Side-chain requirements of a minibinder for A-type ATP synthase subunit E

The target is subunit E of an A-type ATP synthase from the TACK group of archaea, possibly a single domain of it.

Target sequence: MDKLGDVEKLVKTIIEGAQQEAEKVISKAREKADELVRKAVAEARRKAEAEAEAIVKTAKDEALRRRRSDVAKARMDSMRMVLDVKEKLIESVAEEAKKKMLEMAGSEEYKASLKAMIEEAIRVLGGGVIELVLNERDVKLGIDLHSIAKKLSNELGRKVELKLSSEPGRFLGGVVARSLEAGIEVDYTVEGILERKWKELRVKVAKQLFGE

The site is almost wholly helical, and a minibinder of two helices joined by a loop lies across it.

Starting binder: MIFFIFFQIFYKKLKDKFLKALEELANSKSGDAFLFRIALEVLKKEFKEIDKELEEIKKELKKEEE

In silico complex, binder last:
């Protein structure tokens, strides 16, 4: 009985020791399994976050490209609209100015302007025998061509002889001057001045607006 | 609205440059300065009307945005 009791105690001690060792192995295996699960979850989370960041970055980059394209298109469209306004203004202003000039064709301001344009044409031609063409209205203004010829002869140091054409011109106002000696013609008509000066004005404004 | 804003910027520059260039012709001592003084007054009137139309368009665009 006493020997049997001692053997029984020894067996229980060995079994309890084996059970503790088995529990320790199982506990370590669970710790390793938990660590593997935590690492796999962390890796999956990092991968999902990287994919989400890439999607957001791609969408942001695409949105920026679209904005740049829209802005460039809007600038081109605005420039086209400005050019449209410029062309319409030039036509409208030129036509209305012709109309208002005709309303003032009997004025002393117009007569003085016409006299100055005749003098300018003589200077460009350089004197000599010059034929002047006026429209039917302006022939009747009584411009003293003799006085102009005398004045410009003194100014140029060369004889100026003015002849009024027998055929009136078909223009709104101003003068056409012809050097009979050189066969050269100068167009200082209202229509001609507007056409040339408007073209020069358009070029000047375009250079100042666009920096050409 | 973006097109309208860009148009207003370029229009203001066009207006200022065009008026300045025409004033130079109108104030010259050339015989044709009389014609360009008339044209300058016409141009000023045209810009005043365009400015008025642009303000009306701006108000309408703000209404649609709201």
């Amino acid at each position: 009985m006493d020997k049997l009791g001692d053997v029984e105690k020894l067996v229980k001690t060995i079994i309890e020791g084996a059970q503790q060792e088995a529990e320790k192995v199982i506990s370590k295996a669970r710790e390793k399994a938990d660590e593997l699960v935590r690492k796999a979850v962390a890796e999956a989370r990092r991968k999902a976050e990287a994919e989400a960041e890439a999607i957001v970055k791609t969408a942001k980059d695409e949105a920026l490209r679209r904005r740049r394209s829209d802005v460039a298109k809007a600038r081109m469209d605005s420039m086209r609209m400005v050019l449209d306004v410029k062309e319409k203004l030039i036509e409208s202003v030129a036509e209305e100015a012709k109309k208002k000039m005709l309303e003032m064709a009997g004025s002393e301001e117009y007569k003085a302007s016409l006299k100055a344009m005749i003098e300018e044409a003589i200077r460009v031609l350089g004197g000599g025998v010059i034929e002047l063409v006026l429209n039917e209205r302006d022939v009747k203004l009584g411009i003293d061509l003799h006085s102009i010829a005398k004045k410009l002869s003194n100014e140029l140091g060369r004889k100026v002889e003015l002849k009024l054409s027998s055929e009136p011109g078909r223009f709104l106002g101003g003068v056409v001057a012809r050097s009979l000696e050189a066969g050269i013609e100068v167009d200082y008509t209202v229509e001609g001045i507007l056409e040339r000066k408007w073209k020069e004005l358009r070029v000047k404004v375009a250079k100042q607006l666009f920096g050409e | 609205m973006i097109f309208f804003i860009f148009f207003q910027i370029f229009y203001k520059k066009l207006k200022d440059k065009f008026l300045k260039a025409l004033e130079e012709l109108a104030n010259s001592k050339s015989g044709d300065a009389f014609l360009f003084r008339i044209a300058l007054e016409v141009l000023k009137k045209e810009f005043k009307e365009i400015d008025k139309e642009l303000e009306e368009i701006k108000k309408e665009l703000k209404k649609e945005e709201e």

The binder's first helix meets the target around Val71–Ile90 and Trp198–Leu209, while its loop and second helix cover Leu89–Glu120 and Val190–Trp198. No measurement enters this account, and all structures and outcomes are predictions. Each mutant of the binder is compared with the reference, the best design up to that point.

1. Under the G31T mutation, interaction with the target is predicted to be strongly disfavoured. Gly31 opens the second helix, where its backbone hydrogen-bonds to the target's Ser113 and Glu120. The mutant cannot be placed reliably on the target. So close a backbone approach probably leaves no room for a branched side chain.

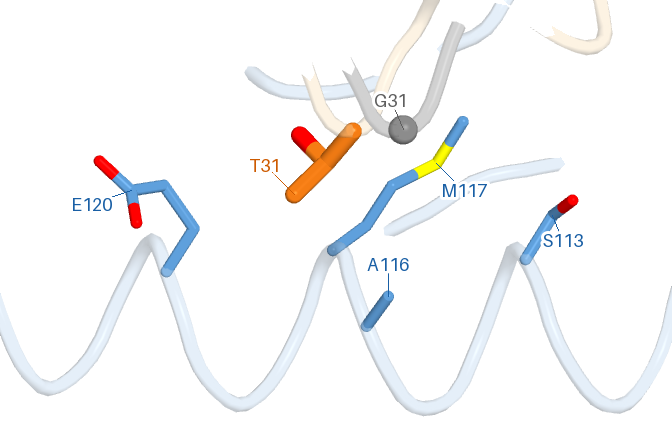
G31T beside the target's Ser113, Ala116, Met117 and Glu120, with the old side chain gray, the new one orange and target residues blue. The close-ups each come from a single predicted structure, whose polar contacts are dashed; the discussion ignores those that don't recur across predictions.

2. The computed effect of E24M with V42F on binding is unfavourable. In the first helix, methionine gives up the salt bridge from Glu24 to the target's Lys204 and only grazes that lysine. In the second, Phe42 keeps the target's Val93 and Glu96 but exchanges Lys100 for Ser92, and Gly31 loses its bond to Ser113. Either the missing charge or the bulkier ring could be responsible.

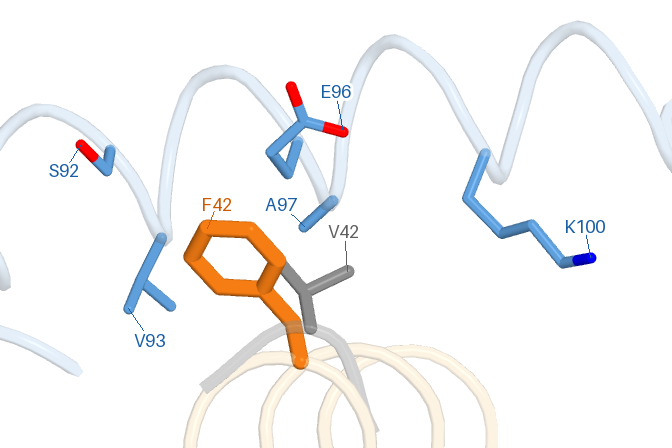
V42F with the target's Ser92, Val93, Glu96, Ala97 and Lys100.

3. With L22E and L43Y in place, the binder is expected to underperform the reference by a wide margin. Leu22, in the first helix, rests against the target's Trp198, and Leu43, in the second, against Leu89 and Val93. No dependable complex emerges for the mutant. A charge and a large polar ring both seem ill suited to these nonpolar surroundings, though their effects cannot be separated.

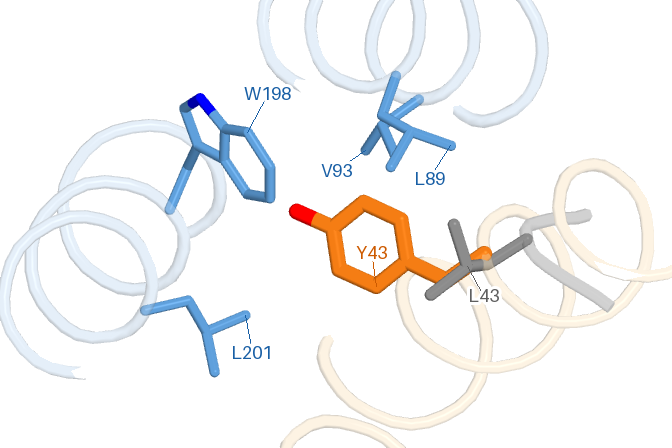
L43Y with the target's Leu89, Val93, Trp198 and Leu201.

4. As a result of K13F and A39Y, predicted affinity decreases sharply. Lys13 of the first helix touches the target's Leu209, and Ala39 of the second fits against Trp198. The mutant's position on the target is uncertain. Tyrosine may overfill the space that alanine occupies, but a contribution from Phe13 is not excluded.

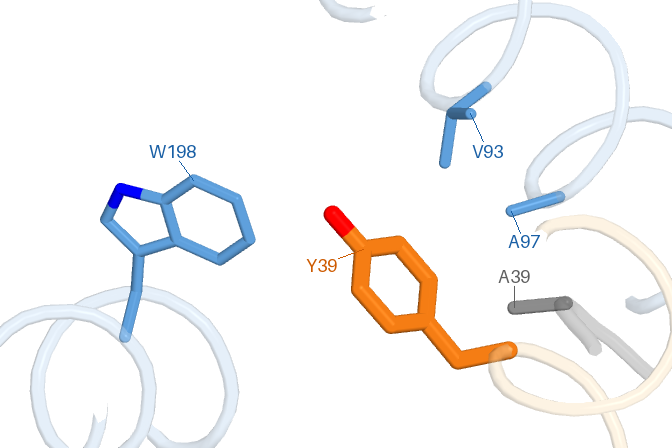
A39Y with the target's Val93, Ala97 and Trp198.

5. Under G31E, the modelled interaction is heavily disfavoured. As with threonine, no reliable arrangement replaces the one in which Gly31 bonds to the target's Ser113 and Glu120. Glutamate might be repelled by Glu120, but neutral threonine fares badly too, so lack of space is the simpler inference.

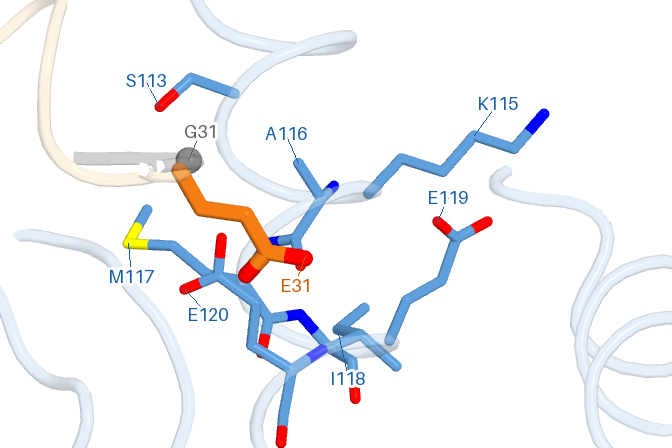
G31E laid onto the earlier design's pose, with nearby target residues including Ser113, Ala116, Met117 and Glu120.

6. The predicted effect of I9K on binding is essentially null. Neither isoleucine nor lysine at this first-helix position makes lasting contact with the target, which presumably explains why a charge is tolerated. The mutation is not retained.

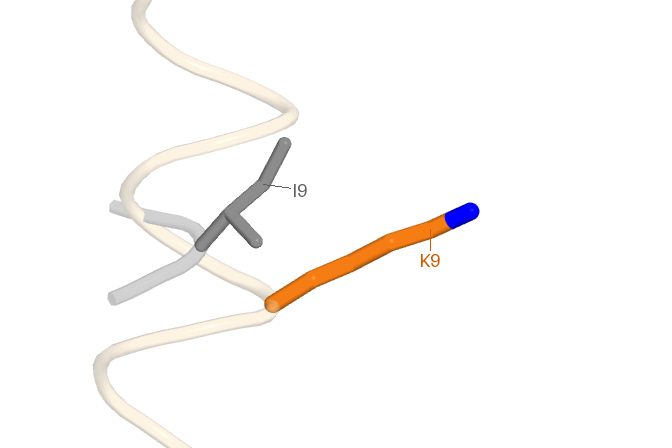
I9K, with no target residue close enough to be drawn.

7. With F6E in place, the binder roughly matches the reference in predicted binding. Phe6, early in the first helix, lies against the target's Val71, Ala74 and Arg75, whereas glutamate engages nothing steadily, not even the arginine. The binder's Phe7 and Phe10 gain contact with Val82 and Leu209 respectively. These gains may compensate, or this end of the interface may contribute little. Phe6 stays.

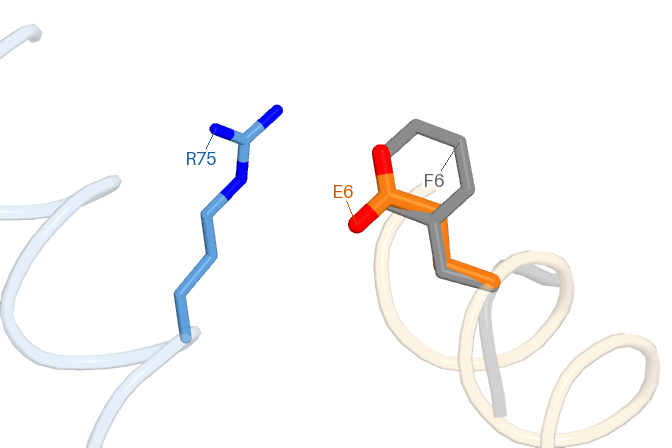
F6E beside the target's Arg75, with the old binder laid onto the new pose.

8. As a result of D32E, computed affinity increases greatly. Near the start of the second helix, aspartate and glutamate alike touch the target's Ile193 and form a salt bridge with Lys197. Elsewhere, the binder's Ile2, Phe3 and Phe7 gain contacts, while Phe18 loses the target's Leu89 and Val205. The contacts do not explain so large a gain, though glutamate's greater helix propensity may contribute. This mutant becomes the reference.

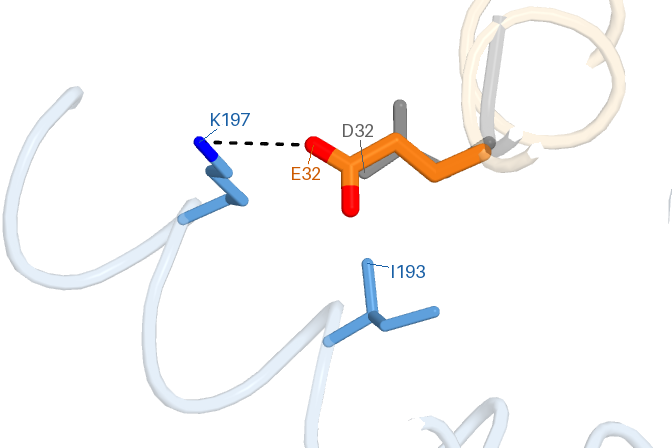
D32E with the target's Ile193 and Lys197.

9. Under F47H, association with the target is predicted to be severely disfavoured. Phe47, in the second helix, covers the target's Leu89, and histidine does not maintain that contact. The binder's Leu14 and Phe18 now reach Leu89, but Ile2, Phe3 and Phe6 each lose a contact. A smaller, more polar ring appears to be a poor partner for this leucine.

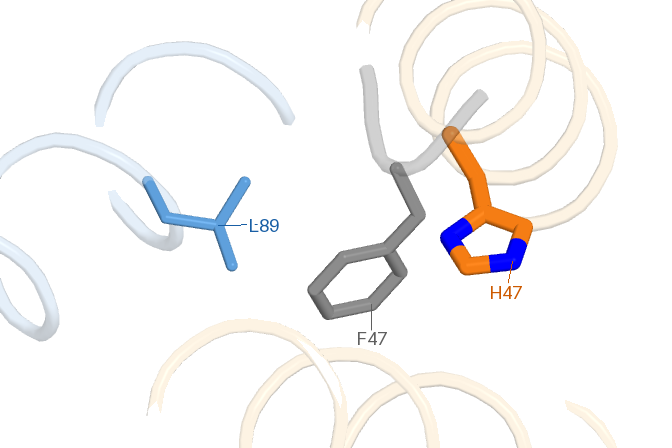
F47H beside the target's Leu89.

10. The modelled effect of L25W on binding is favourable. Leu25, late in the first helix, only brushes the target's Lys197, whereas tryptophan lies against Lys197, Trp198 and Glu200. Its broad ring probably covers surface that leucine leaves open, including the aliphatic parts of the charged side chains. Although the binder's Phe36 loses contact with Trp198, the mutant becomes the new reference.

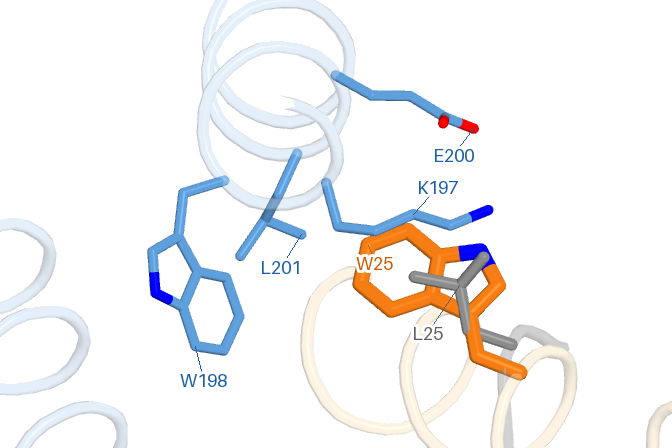
L25W with the target's Lys197, Trp198, Glu200 and Leu201.

11. With F34Q in place, the binder is predicted to fall far below the reference. Phe34, early in the second helix, sits among the target's Met104, Glu109, Tyr110 and Ser113. With glutamine there, the modelling yields no trustworthy complex. A flexible polar side chain presumably cannot replace the ring against methionine and tyrosine.

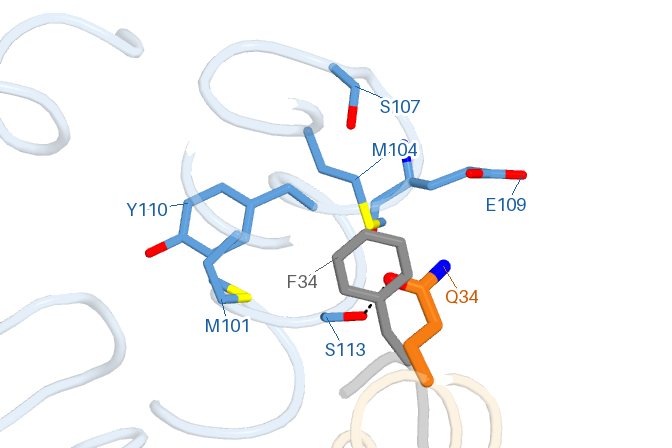
F34Q with target residues including Met101, Met104, Glu109, Tyr110 and Ser113.

12. After E32A, predicted affinity more or less holds. Alanine keeps the contact with the target's Ile193 but cannot pair with Lys197, so that salt bridge appears dispensable in this background. Alanine and glutamate both favour helices more than aspartate does, which would fit the result of D32E, although this remains an inference. Glu32 is kept.

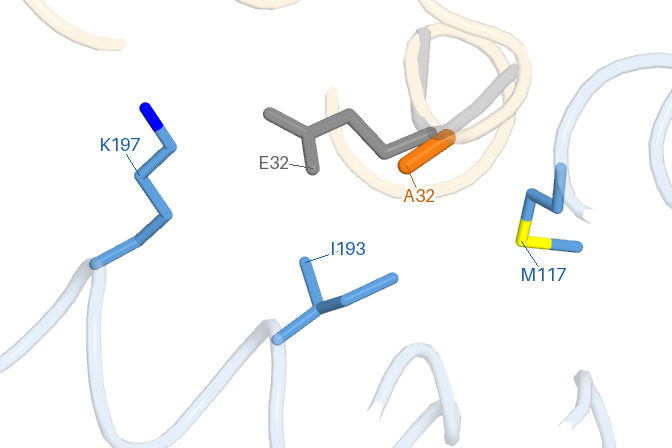
E32A with the target's Met117, Ile193 and Lys197.

13. Under A21I and E56K together, the computed interaction is favoured. Ala21, in the first helix, scarcely reaches the target's Leu201, whereas isoleucine settles against Leu201 and Lys204, and the binder's Trp25 now meets Leu201 too. Position 56, in the second helix, has no persistent target contact with either side chain. Fuller nonpolar packing is the likelier cause, but neither mutation is tested alone. Both enter the reference.

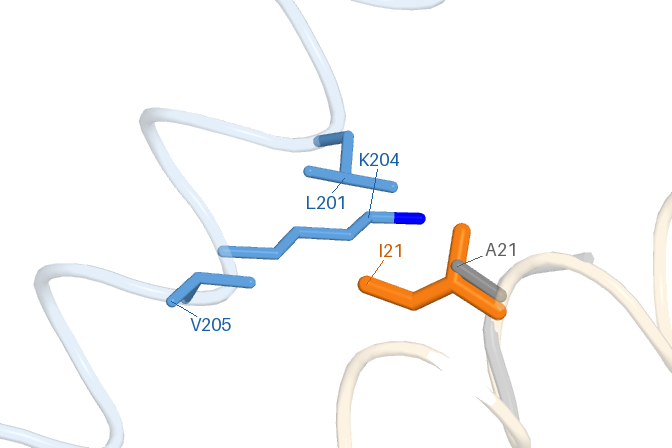
A21I with the target's Leu201, Lys204 and Val205.

14. The expected effect of E46M on binding is negligible. Glu46, in the second helix, touches the target's Leu89 and hydrogen-bonds to Ser92. Methionine replaces that bond with nonpolar contact along Leu89, Ser92 and Val93. The exchange appears to be about even, and Glu46 remains.

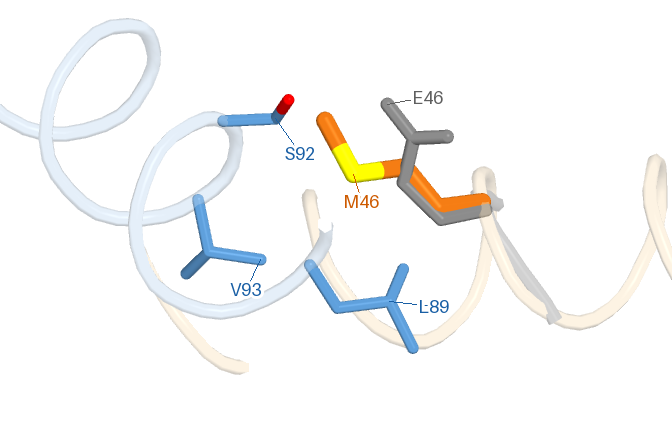
E46M with the target's Leu89, Ser92 and Val93.

15. With F10N and F36Y in place, the binder underperforms the reference in predicted binding. Phe10, in the first helix, spans the target's Arg75, Ser78, Met79 and Val82, of which asparagine keeps Met79 and Val82. In the second helix, Tyr36 retains Ile193 and Lys197 but loses Leu194. The binder's Ser30 and Glu32 also lose their polar links to Glu120 and Lys197. The added hydroxyl may unsettle this region, but the pair alone cannot establish that.

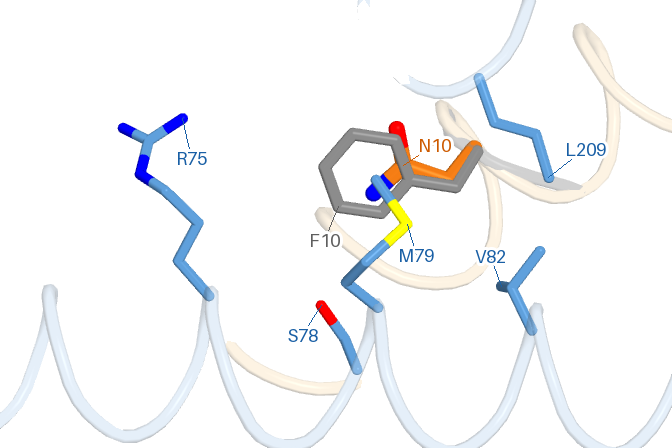
F10N, here paired with F36Y, beside the target's Arg75, Ser78, Met79, Val82 and Leu209.

16. When F10N is combined with E46K, modelled affinity approximately holds. Asn10 again keeps only the target's Met79 and Val82. Lys46 preserves the contact with Leu89 and the hydrogen bond to Ser92, and adds a salt bridge with Glu96. This points to F36Y as the liability in the preceding mutant, unless the new bridge is offsetting a cost of F10N. Neither mutation is carried forward.

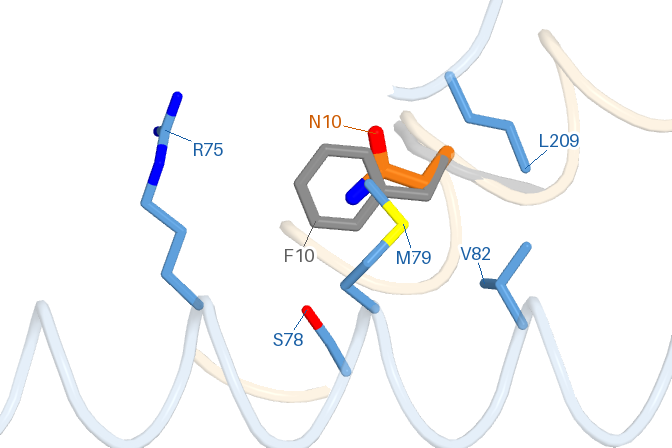
F10N, here paired with E46K, beside the target's Arg75, Ser78, Met79, Val82 and Leu209.

17. Under F34A, interaction with the target is expected to be strongly disfavoured. Alanine removes the ring that meets the target's Met104, Glu109, Tyr110 and Ser113, and the mutant has no well-defined placement. Since small, nonpolar alanine and polar glutamine both fare poorly, the position seems to need hydrophobic bulk.

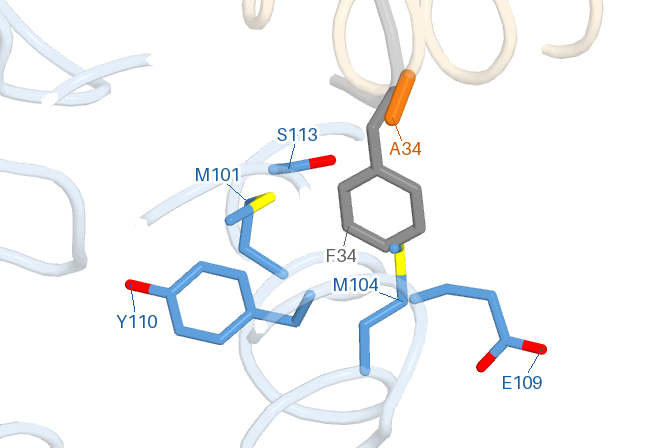
F34A with the target's Met101, Met104, Glu109, Tyr110 and Ser113.

The best design overall is mutant 13, which carries A21I, L25W, D32E and E56K. It is predicted to bind far better than the starting binder, and its interface is modelled with confidence.

Final binder: MIFFIFFQIFYKKLKDKFLKILEEWANSKSGEAFLFRIALEVLKKEFKEIDKELEKIKKELKKEEE

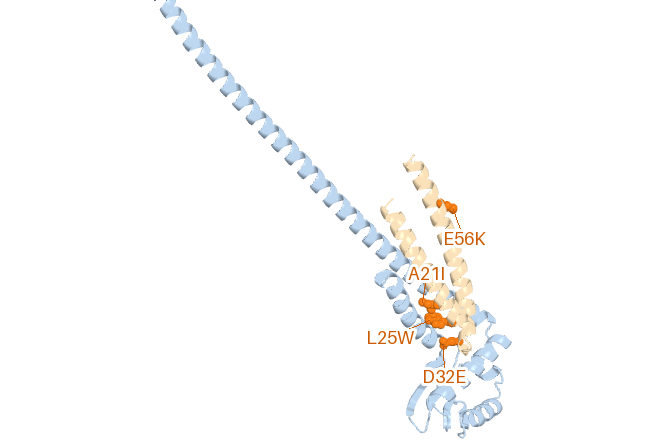
The whole final complex, with the target pale blue, the binder pale orange and side chains that differ from the start as orange spheres.

The predictions favour a binder anchored by the start of its second helix, with glycine at 31 against the target's Ser113 and Glu120, and a large hydrophobic ring at 34 against Met104 and Tyr110. At 32 they prefer glutamate to aspartate, with alanine serving about as well as glutamate. Further along, they favour phenylalanine at 47 over the target's Leu89. In the first helix, they reward tryptophan at 25 against the target's Lys197, Trp198 and Glu200, and probably isoleucine at 21 against Leu201. Binder positions 6, 9 and 46 appear permissive, as may position 10.

The changes to avoid, on these predictions, are an added side chain at 31, a small or polar one at 34, and histidine at 47. Paired mutations argue, less decisively, for keeping the binder's Leu22, Phe36, Ala39, Val42 and Leu43 nonpolar and no larger, and for leaving Lys13 and Glu24 unchanged.